Shaping a nanobody against an XRE family regulator

The target is an XRE family transcriptional regulator from Burkholderiales, or possibly one domain of it. The binding site combines a loop near its N terminus with a largely nonpolar helical surface toward its C terminus.

Target sequence: MSRVSTPQVPKPEMPYPSLLGQVVKSERGHRGIDQASMAGFLGVSQSAYSRLESGDTTMNVWQLRLCATALGLSVSQLMAKVEVVARQIEGQGIEIVAERRTNPAAALIGLAILAAFLGS

Starting nanobody (VHH): QVQLVESGGGSVQPGGSLRLSCVVSGYTSSVLFTGWFRQVPGKGLEWVSGINPRNGISYYADSVKGRFTISQDNAKNTVYLQMNSLKPEDTAMYYCAAYGYSPSTRSYEWYWGKGTQVTVSS

Folding the sequences together gives this model.
């Protein structure tokens, strides 16, 4: 095992809003629902919806309920799916955090690993 | 466990191109992400680019988008970084790194090569 003696190498991270957004994206894709349709259901622009899926903006509780409804799920069913994924990526050493930290590479690496897990 | 060997560094004038190679060996099936980091002496590491070996999707830092391209050849266990339109600020030691499982520590860890120097100057 080799490690550079000077690195402040970040542990991979997943901001929770990004995790939620990626699970919603995956569930939407499985159902063949495009972003425009989801945005219309939520009453936002498609670009605003895209930012909710990426986690660039944080989904509020009402938006969470609308997403679950559009997917044919209860809020509890959607959140159960999110938490299953959370446990799996934590097993891969990814730290779940409230929001992006000062090292943006950690979140990009976490996203890359999560996206491969979800098949995106 | 996982070993990485970089090559392809050197000196080039601004606007020039270089291609870095990283041969990854050992327990490569555990690797979730392979990428490039760079470091100017006295500065912290900067992430440059990465690729997920399972789906082939590539990622880039904003500072290199449009100029650098990461790719892989899984038959050779090799990851490449094509660097075009090089600038003096790209001068750094470039390290290949892989994020993979270590059975001895029972955790996912970064494995590092020894680095290859890239110098961009007139």

Numbering is sequential along each chain and follows no antibody scheme. The target's loop runs from T6 to P12, and its helical surface includes A105, L108, I109, A112, I113 and A116. The site also takes in G91 to I94, where a helix gives way to a loop.

None of these nanobodies has been made or tested, so every structure and binding effect is a prediction. Each variant is compared with the parent sequence, meaning the best design up to that point. All changes are in the binder.

Q: Y59, in the binder's CDR2, rests against target A112. What does Y59D do?

A: Predicted affinity decreases, and the parent sequence stays. The variant has no reliable bound structure, but a likely reason is the cost of placing a charged carboxylate against a nonpolar helix face.

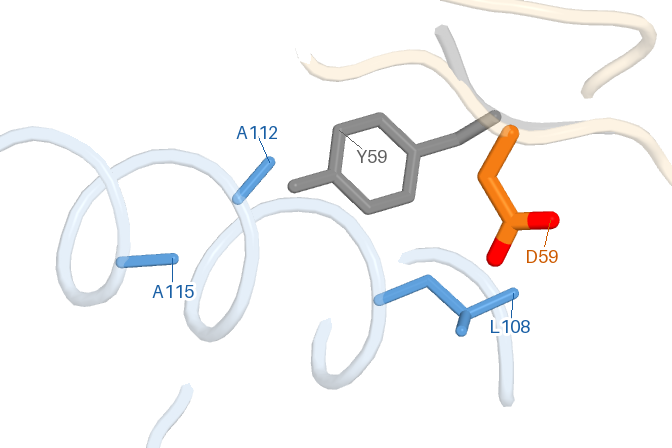
Y59D overlaid on the parent's pose near target L108, A112 and A115, with the old side chain gray, the new one orange and target residues blue. Throughout, dashed lines are the polar contacts of just the one model drawn; the text goes by what most predictions agree on, which may be fewer bonds.

Q: What about Y59N, Y99I and Y111R together? Y59 touches target A112. In CDR3, Y99 lies against target P12 and I113 and hydrogen-bonds to the Q92 backbone, while Y111 has no steady contact.

A: The variant scores below the parent sequence and is dropped. Its placement is uncertain. Losing the tyrosine contacts may matter, though no single change can be blamed.

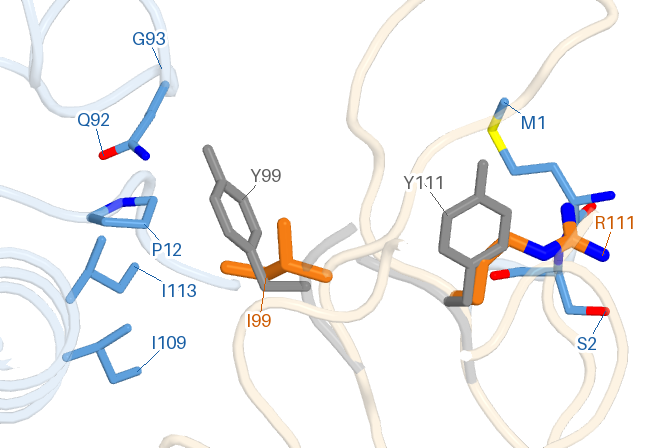
Y99I and Y111R overlaid on the parent's pose, with target residues including P12, Q92 and I113.

Q: Y108 in CDR3 leans on target Q92. How does Y108N fare?

A: Computed binding goes down, and the tyrosine stays. No dependable pose emerges, but the small, polar asparagine probably cannot replace the broad surface of a ring.

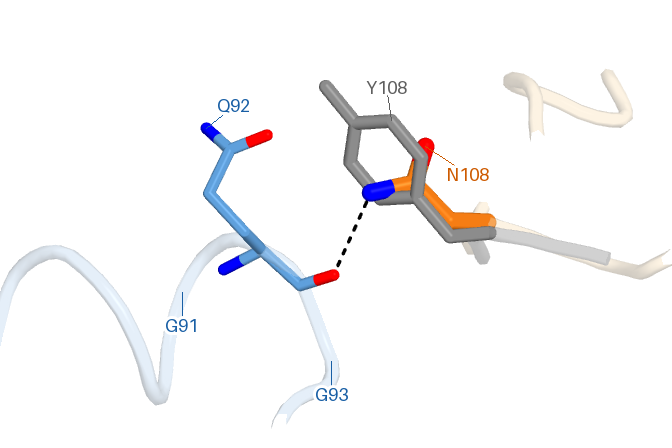
Y108N beside target G91, Q92 and G93.

Q: W110 in CDR3 touches V9 on the target's loop and I109 on its helix. What follows from W110Y?

A: Predicted affinity is about the same, so the parent sequence is kept. The tyrosine holds on to V9 and trades I109 for P12, which suggests that either aromatic side chain can serve here.

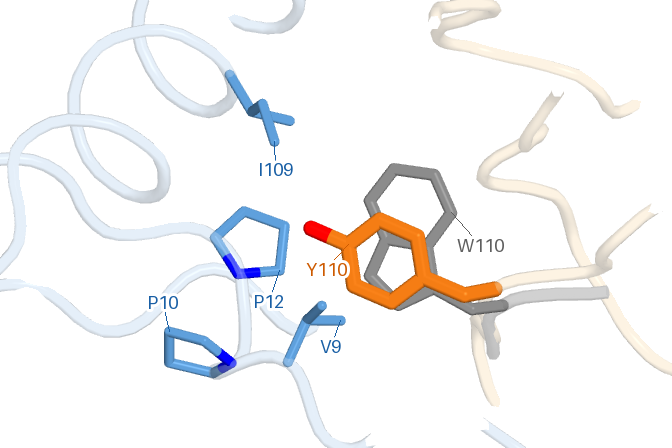
W110Y among target V9, P10, P12 and I109.

Q: What if W110Y comes with the CDR2 changes N52V and R54K? W110 touches target V9 and I109, N52 hydrogen-bonds to the backbone of target A112, and R54 has no lasting contact.

A: The combination is predicted to boost binding and becomes the parent sequence. V52 sits against target A112 and A116, K54 touches A116 and hydrogen-bonds to its backbone, and Y110 contacts V9. Since W110Y alone is neutral, the gain plausibly comes from CDR2, where valine suits the alanine-rich surface, but the effects of N52V and R54K cannot be separated.

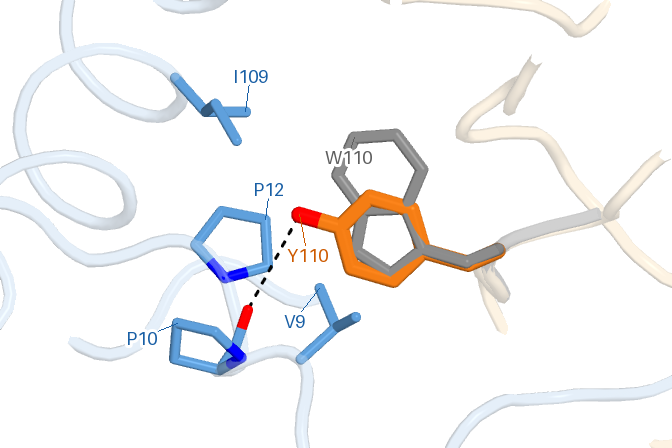
The W110Y change of this variant, with target V9, P10, P12 and I109.

Q: I57 in CDR2 makes no steady contact with the target. What is the effect of I57K?

A: Predicted affinity increases, and the change is carried forward. The lysine has no steady target contact either. Elsewhere, binder Y99 gains a hydrogen bond to the backbone of target G93, but the contacts do not explain how position 57 helps.

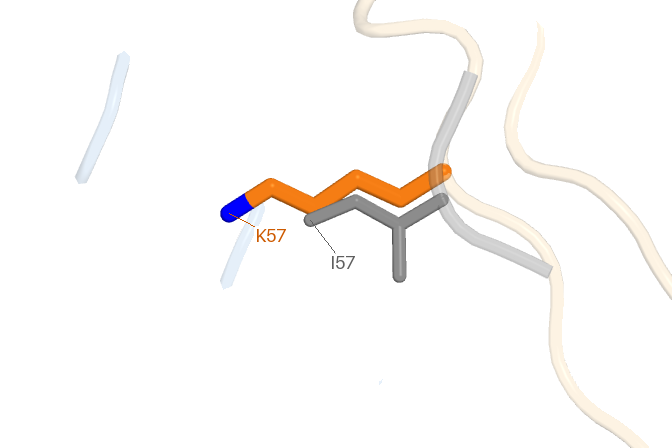
I57K, with no target residue near enough to be drawn.

Q: In CDR1, L32 touches target Q92 and I113, and F33 covers I109, A112 and I113. Binder Y99 meets target P12 and I113 and bonds to the Q92 and G93 backbone. What happens with L32K, F33R and Y99L?

A: Computed binding goes down sharply, with no trustworthy pose, and the variant is discarded. It brings positive charges to a hydrophobic patch and removes the hydrogen-bonding group of Y99, and either could be costly.

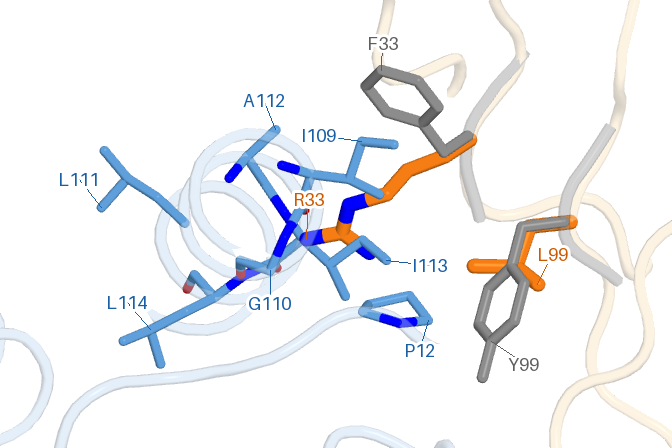
Y99L and F33R overlaid on the parent's pose, with target residues including P12, I109, A112 and I113.

Q: How do K54F, Y59I and Y110G fare together? In the parent sequence, K54 touches target S120, Y59 touches A112, and Y110 lies on V9 and P12.

A: This variant scores far below the parent sequence, which stands. The bound arrangement is unclear. Glycine leaves no side chain to cover the target's loop, making it a reasonable suspect, although the other changes may contribute.

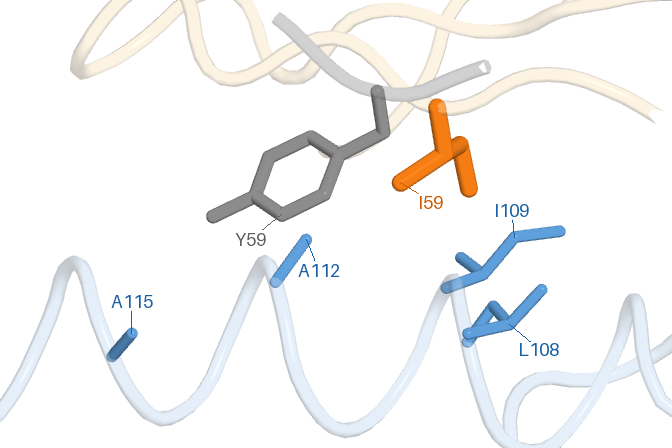
Y59I near target L108, I109, A112 and A115.

Q: Y99F removes the hydroxyl from a residue that contacts target P12 and I113 and hydrogen-bonds to the Q92 and G93 backbone. What is the result?

A: Predicted affinity decreases greatly, so Y99 is retained. The variant cannot be placed with confidence. Because phenylalanine preserves the ring, the hydroxyl's bonding to the target backbone appears to be an important anchor.

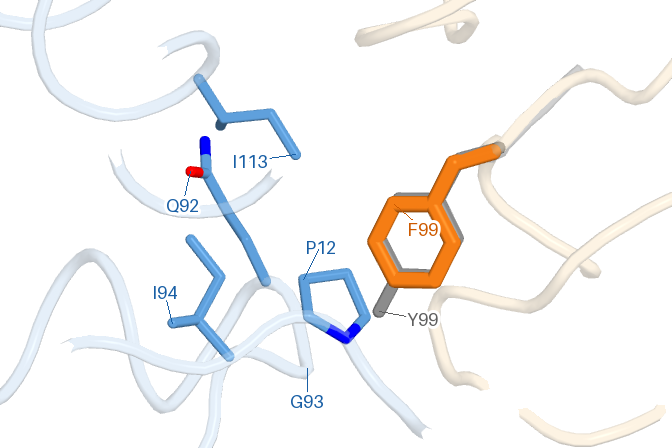
Y99F with target P12, Q92, G93, I94 and I113.

Q: Binder Y59 still rests on target A112. What does Y59L do?

A: Computed binding goes up, and L59 joins the parent sequence. The leucine reaches target I109 as well as A112. In the framework, L45 and Y95 gain contact with target P7 and W47 with I109, while binder F33 loses A112 and Y99 loses I113. A compact hydrophobic side chain probably fits this helix face better than tyrosine or aspartate. The similar isoleucine appeared only alongside other changes, so its own effect is unknown.

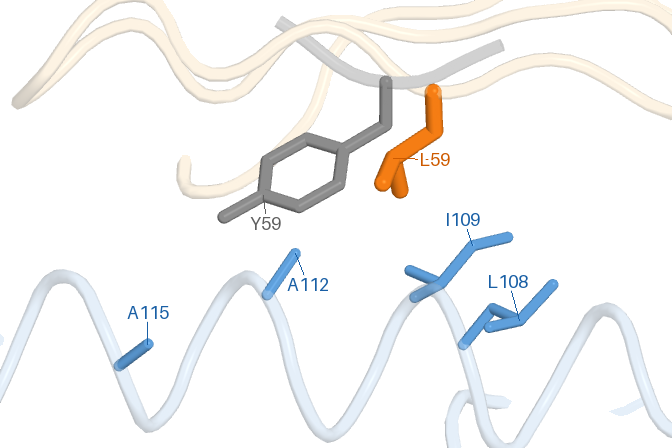
Y59L beside target L108, I109, A112 and A115.

Q: What comes of L32F, L59T and Y108N? L32 contacts target Q92 and I113, and L59 contacts I109 and A112. Y108 leans on target Q92 and makes a backbone hydrogen bond to K11.

A: The set is predicted to diminish binding severely and is not kept. No convincing pose is found. Y108N was already unfavorable alone in an earlier parent, and extra bulk at 32 or less nonpolar surface at 59 may add to the loss.

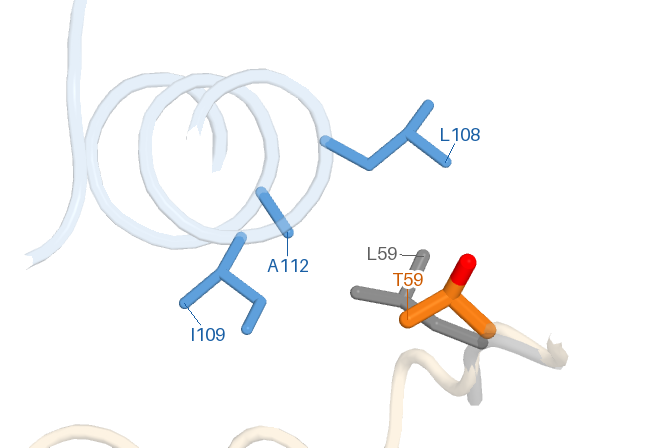
L59T overlaid on the parent's pose, with target L108, I109 and A112.

Q: S107 in CDR3 only grazes target K11. Does S107N make a difference?

A: Computed binding is essentially unchanged, and serine stays. Asparagine brushes K11 just as lightly, as might be expected at the rim of an interface.

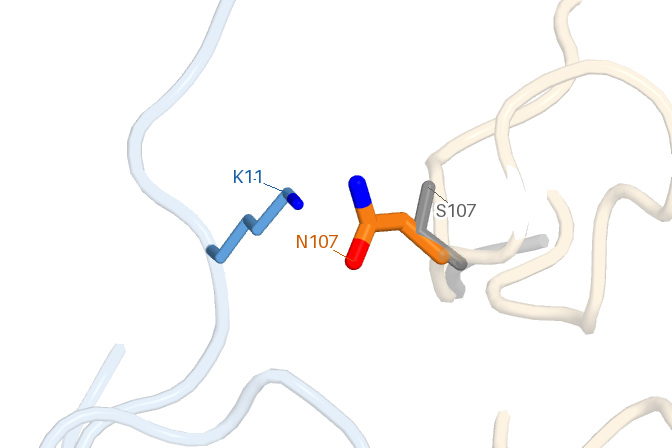
S107N next to target K11.

Q: The ring of binder Y110 lies on target V9 and P12. How does Y110N compare?

A: It scores below the parent sequence and is set aside. The asparagine still touches V9 and forms hydrogen bonds to the backbone of V9 and P10, but the P12 contact is gone. The new bonds apparently do not repay the lost ring packing, perhaps because the polar groups must give up water to form them.

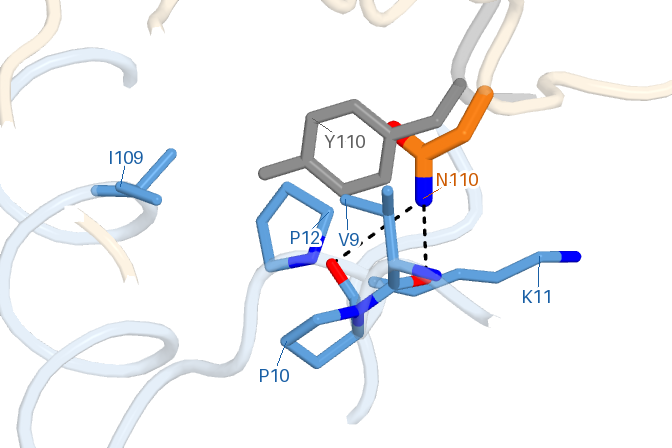
Y110N with target V9, P10, K11, P12 and I109.

Q: Binder F33 now sits against target I109 and I113. What happens with F33L?

A: Predicted affinity decreases steeply, and phenylalanine remains. Leucine keeps I109 but no longer reaches I113. Binder K54 gains a hydrogen bond to the backbone of target A116, yet binder N55, Y95 and Y99 lose contact with A116, P7 and K11, respectively. Hydrophobicity alone seems insufficient here, and a ring that spans the isoleucines may help seat the wider interface.

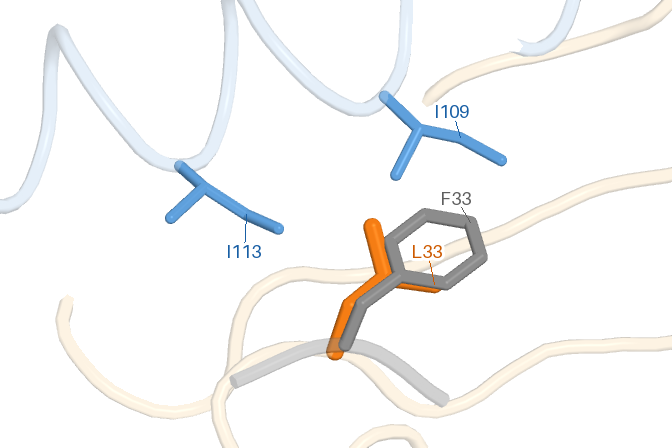
F33L beside target I109 and I113.

Q: Binder Y108 rests on target Q92 and makes a backbone hydrogen bond to K11. What does Y108T do?

A: Computed binding goes down by a wide margin, so the change is rejected. Threonine bonds to the Q92 backbone and touches target I94, but the K11 bond disappears. Binder L45 and Y95 also lose target P7, and Y99 loses K11, suggesting that a short side chain here loosens the hold on the target's loop.

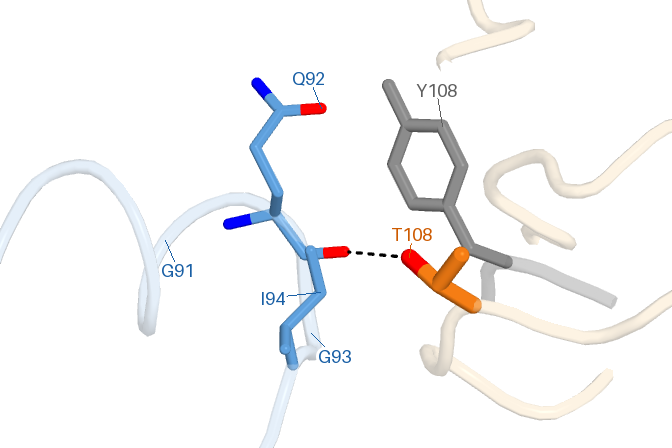
Y108T near target G91, Q92, G93 and I94.

Q: Starting from the same tyrosine, with its contacts to target Q92 and K11, what does Y108F do?

A: It scores about level with the parent sequence, which is kept. Phenylalanine preserves both the Q92 contact and the backbone bond to K11. Taken with the asparagine and threonine variants, this implies that the ring matters at 108 and that its hydroxyl, unlike that of Y99, is dispensable.

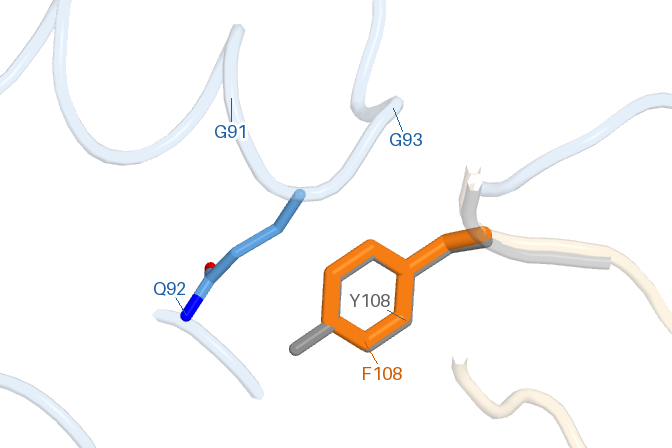
Y108F near target G91, Q92 and G93.

The best design overall carries N52V, R54K, I57K, Y59L and W110Y. It scores far above the starting nanobody, and its interface is predicted with moderate confidence.

Final sequence: QVQLVESGGGSVQPGGSLRLSCVVSGYTSSVLFTGWFRQVPGKGLEWVSGIVPKNGKSLYADSVKGRFTISQDNAKNTVYLQMNSLKPEDTAMYYCAAYGYSPSTRSYEYYWGKGTQVTVSS

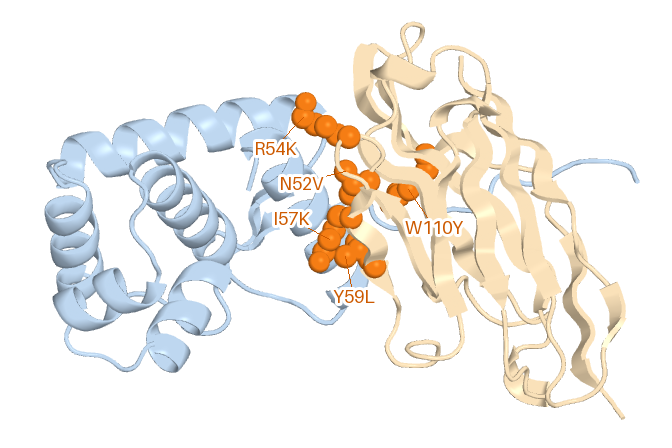
The whole final complex, with the target pale blue, the binder pale orange and side chains that differ from the start as orange spheres.

Against this target, the predictions favor well-fitted nonpolar side chains on the helix: phenylalanine at binder position 33 across target I109 and I113, and leucine at 59 on I109 and A112. Binder L32 also touches I113, though it is never varied alone. V52 and K54 are favored as part of a combined change, and K57 for reasons that remain unclear.

On the rest of the site, the predictions favor tyrosine at 99 for its bond to the target's Q92 backbone, tyrosine or phenylalanine at 108 against Q92, and tyrosine or tryptophan at 110 against V9. Framework residues F37, L45, Y95 and W112 line the target's loop, and W47 meets the helix. The changes to avoid are aspartate at 59, loss of the hydroxyl at 99, and smaller nonaromatic side chains at 33, 108 or 110, even when they bring new hydrogen bonds.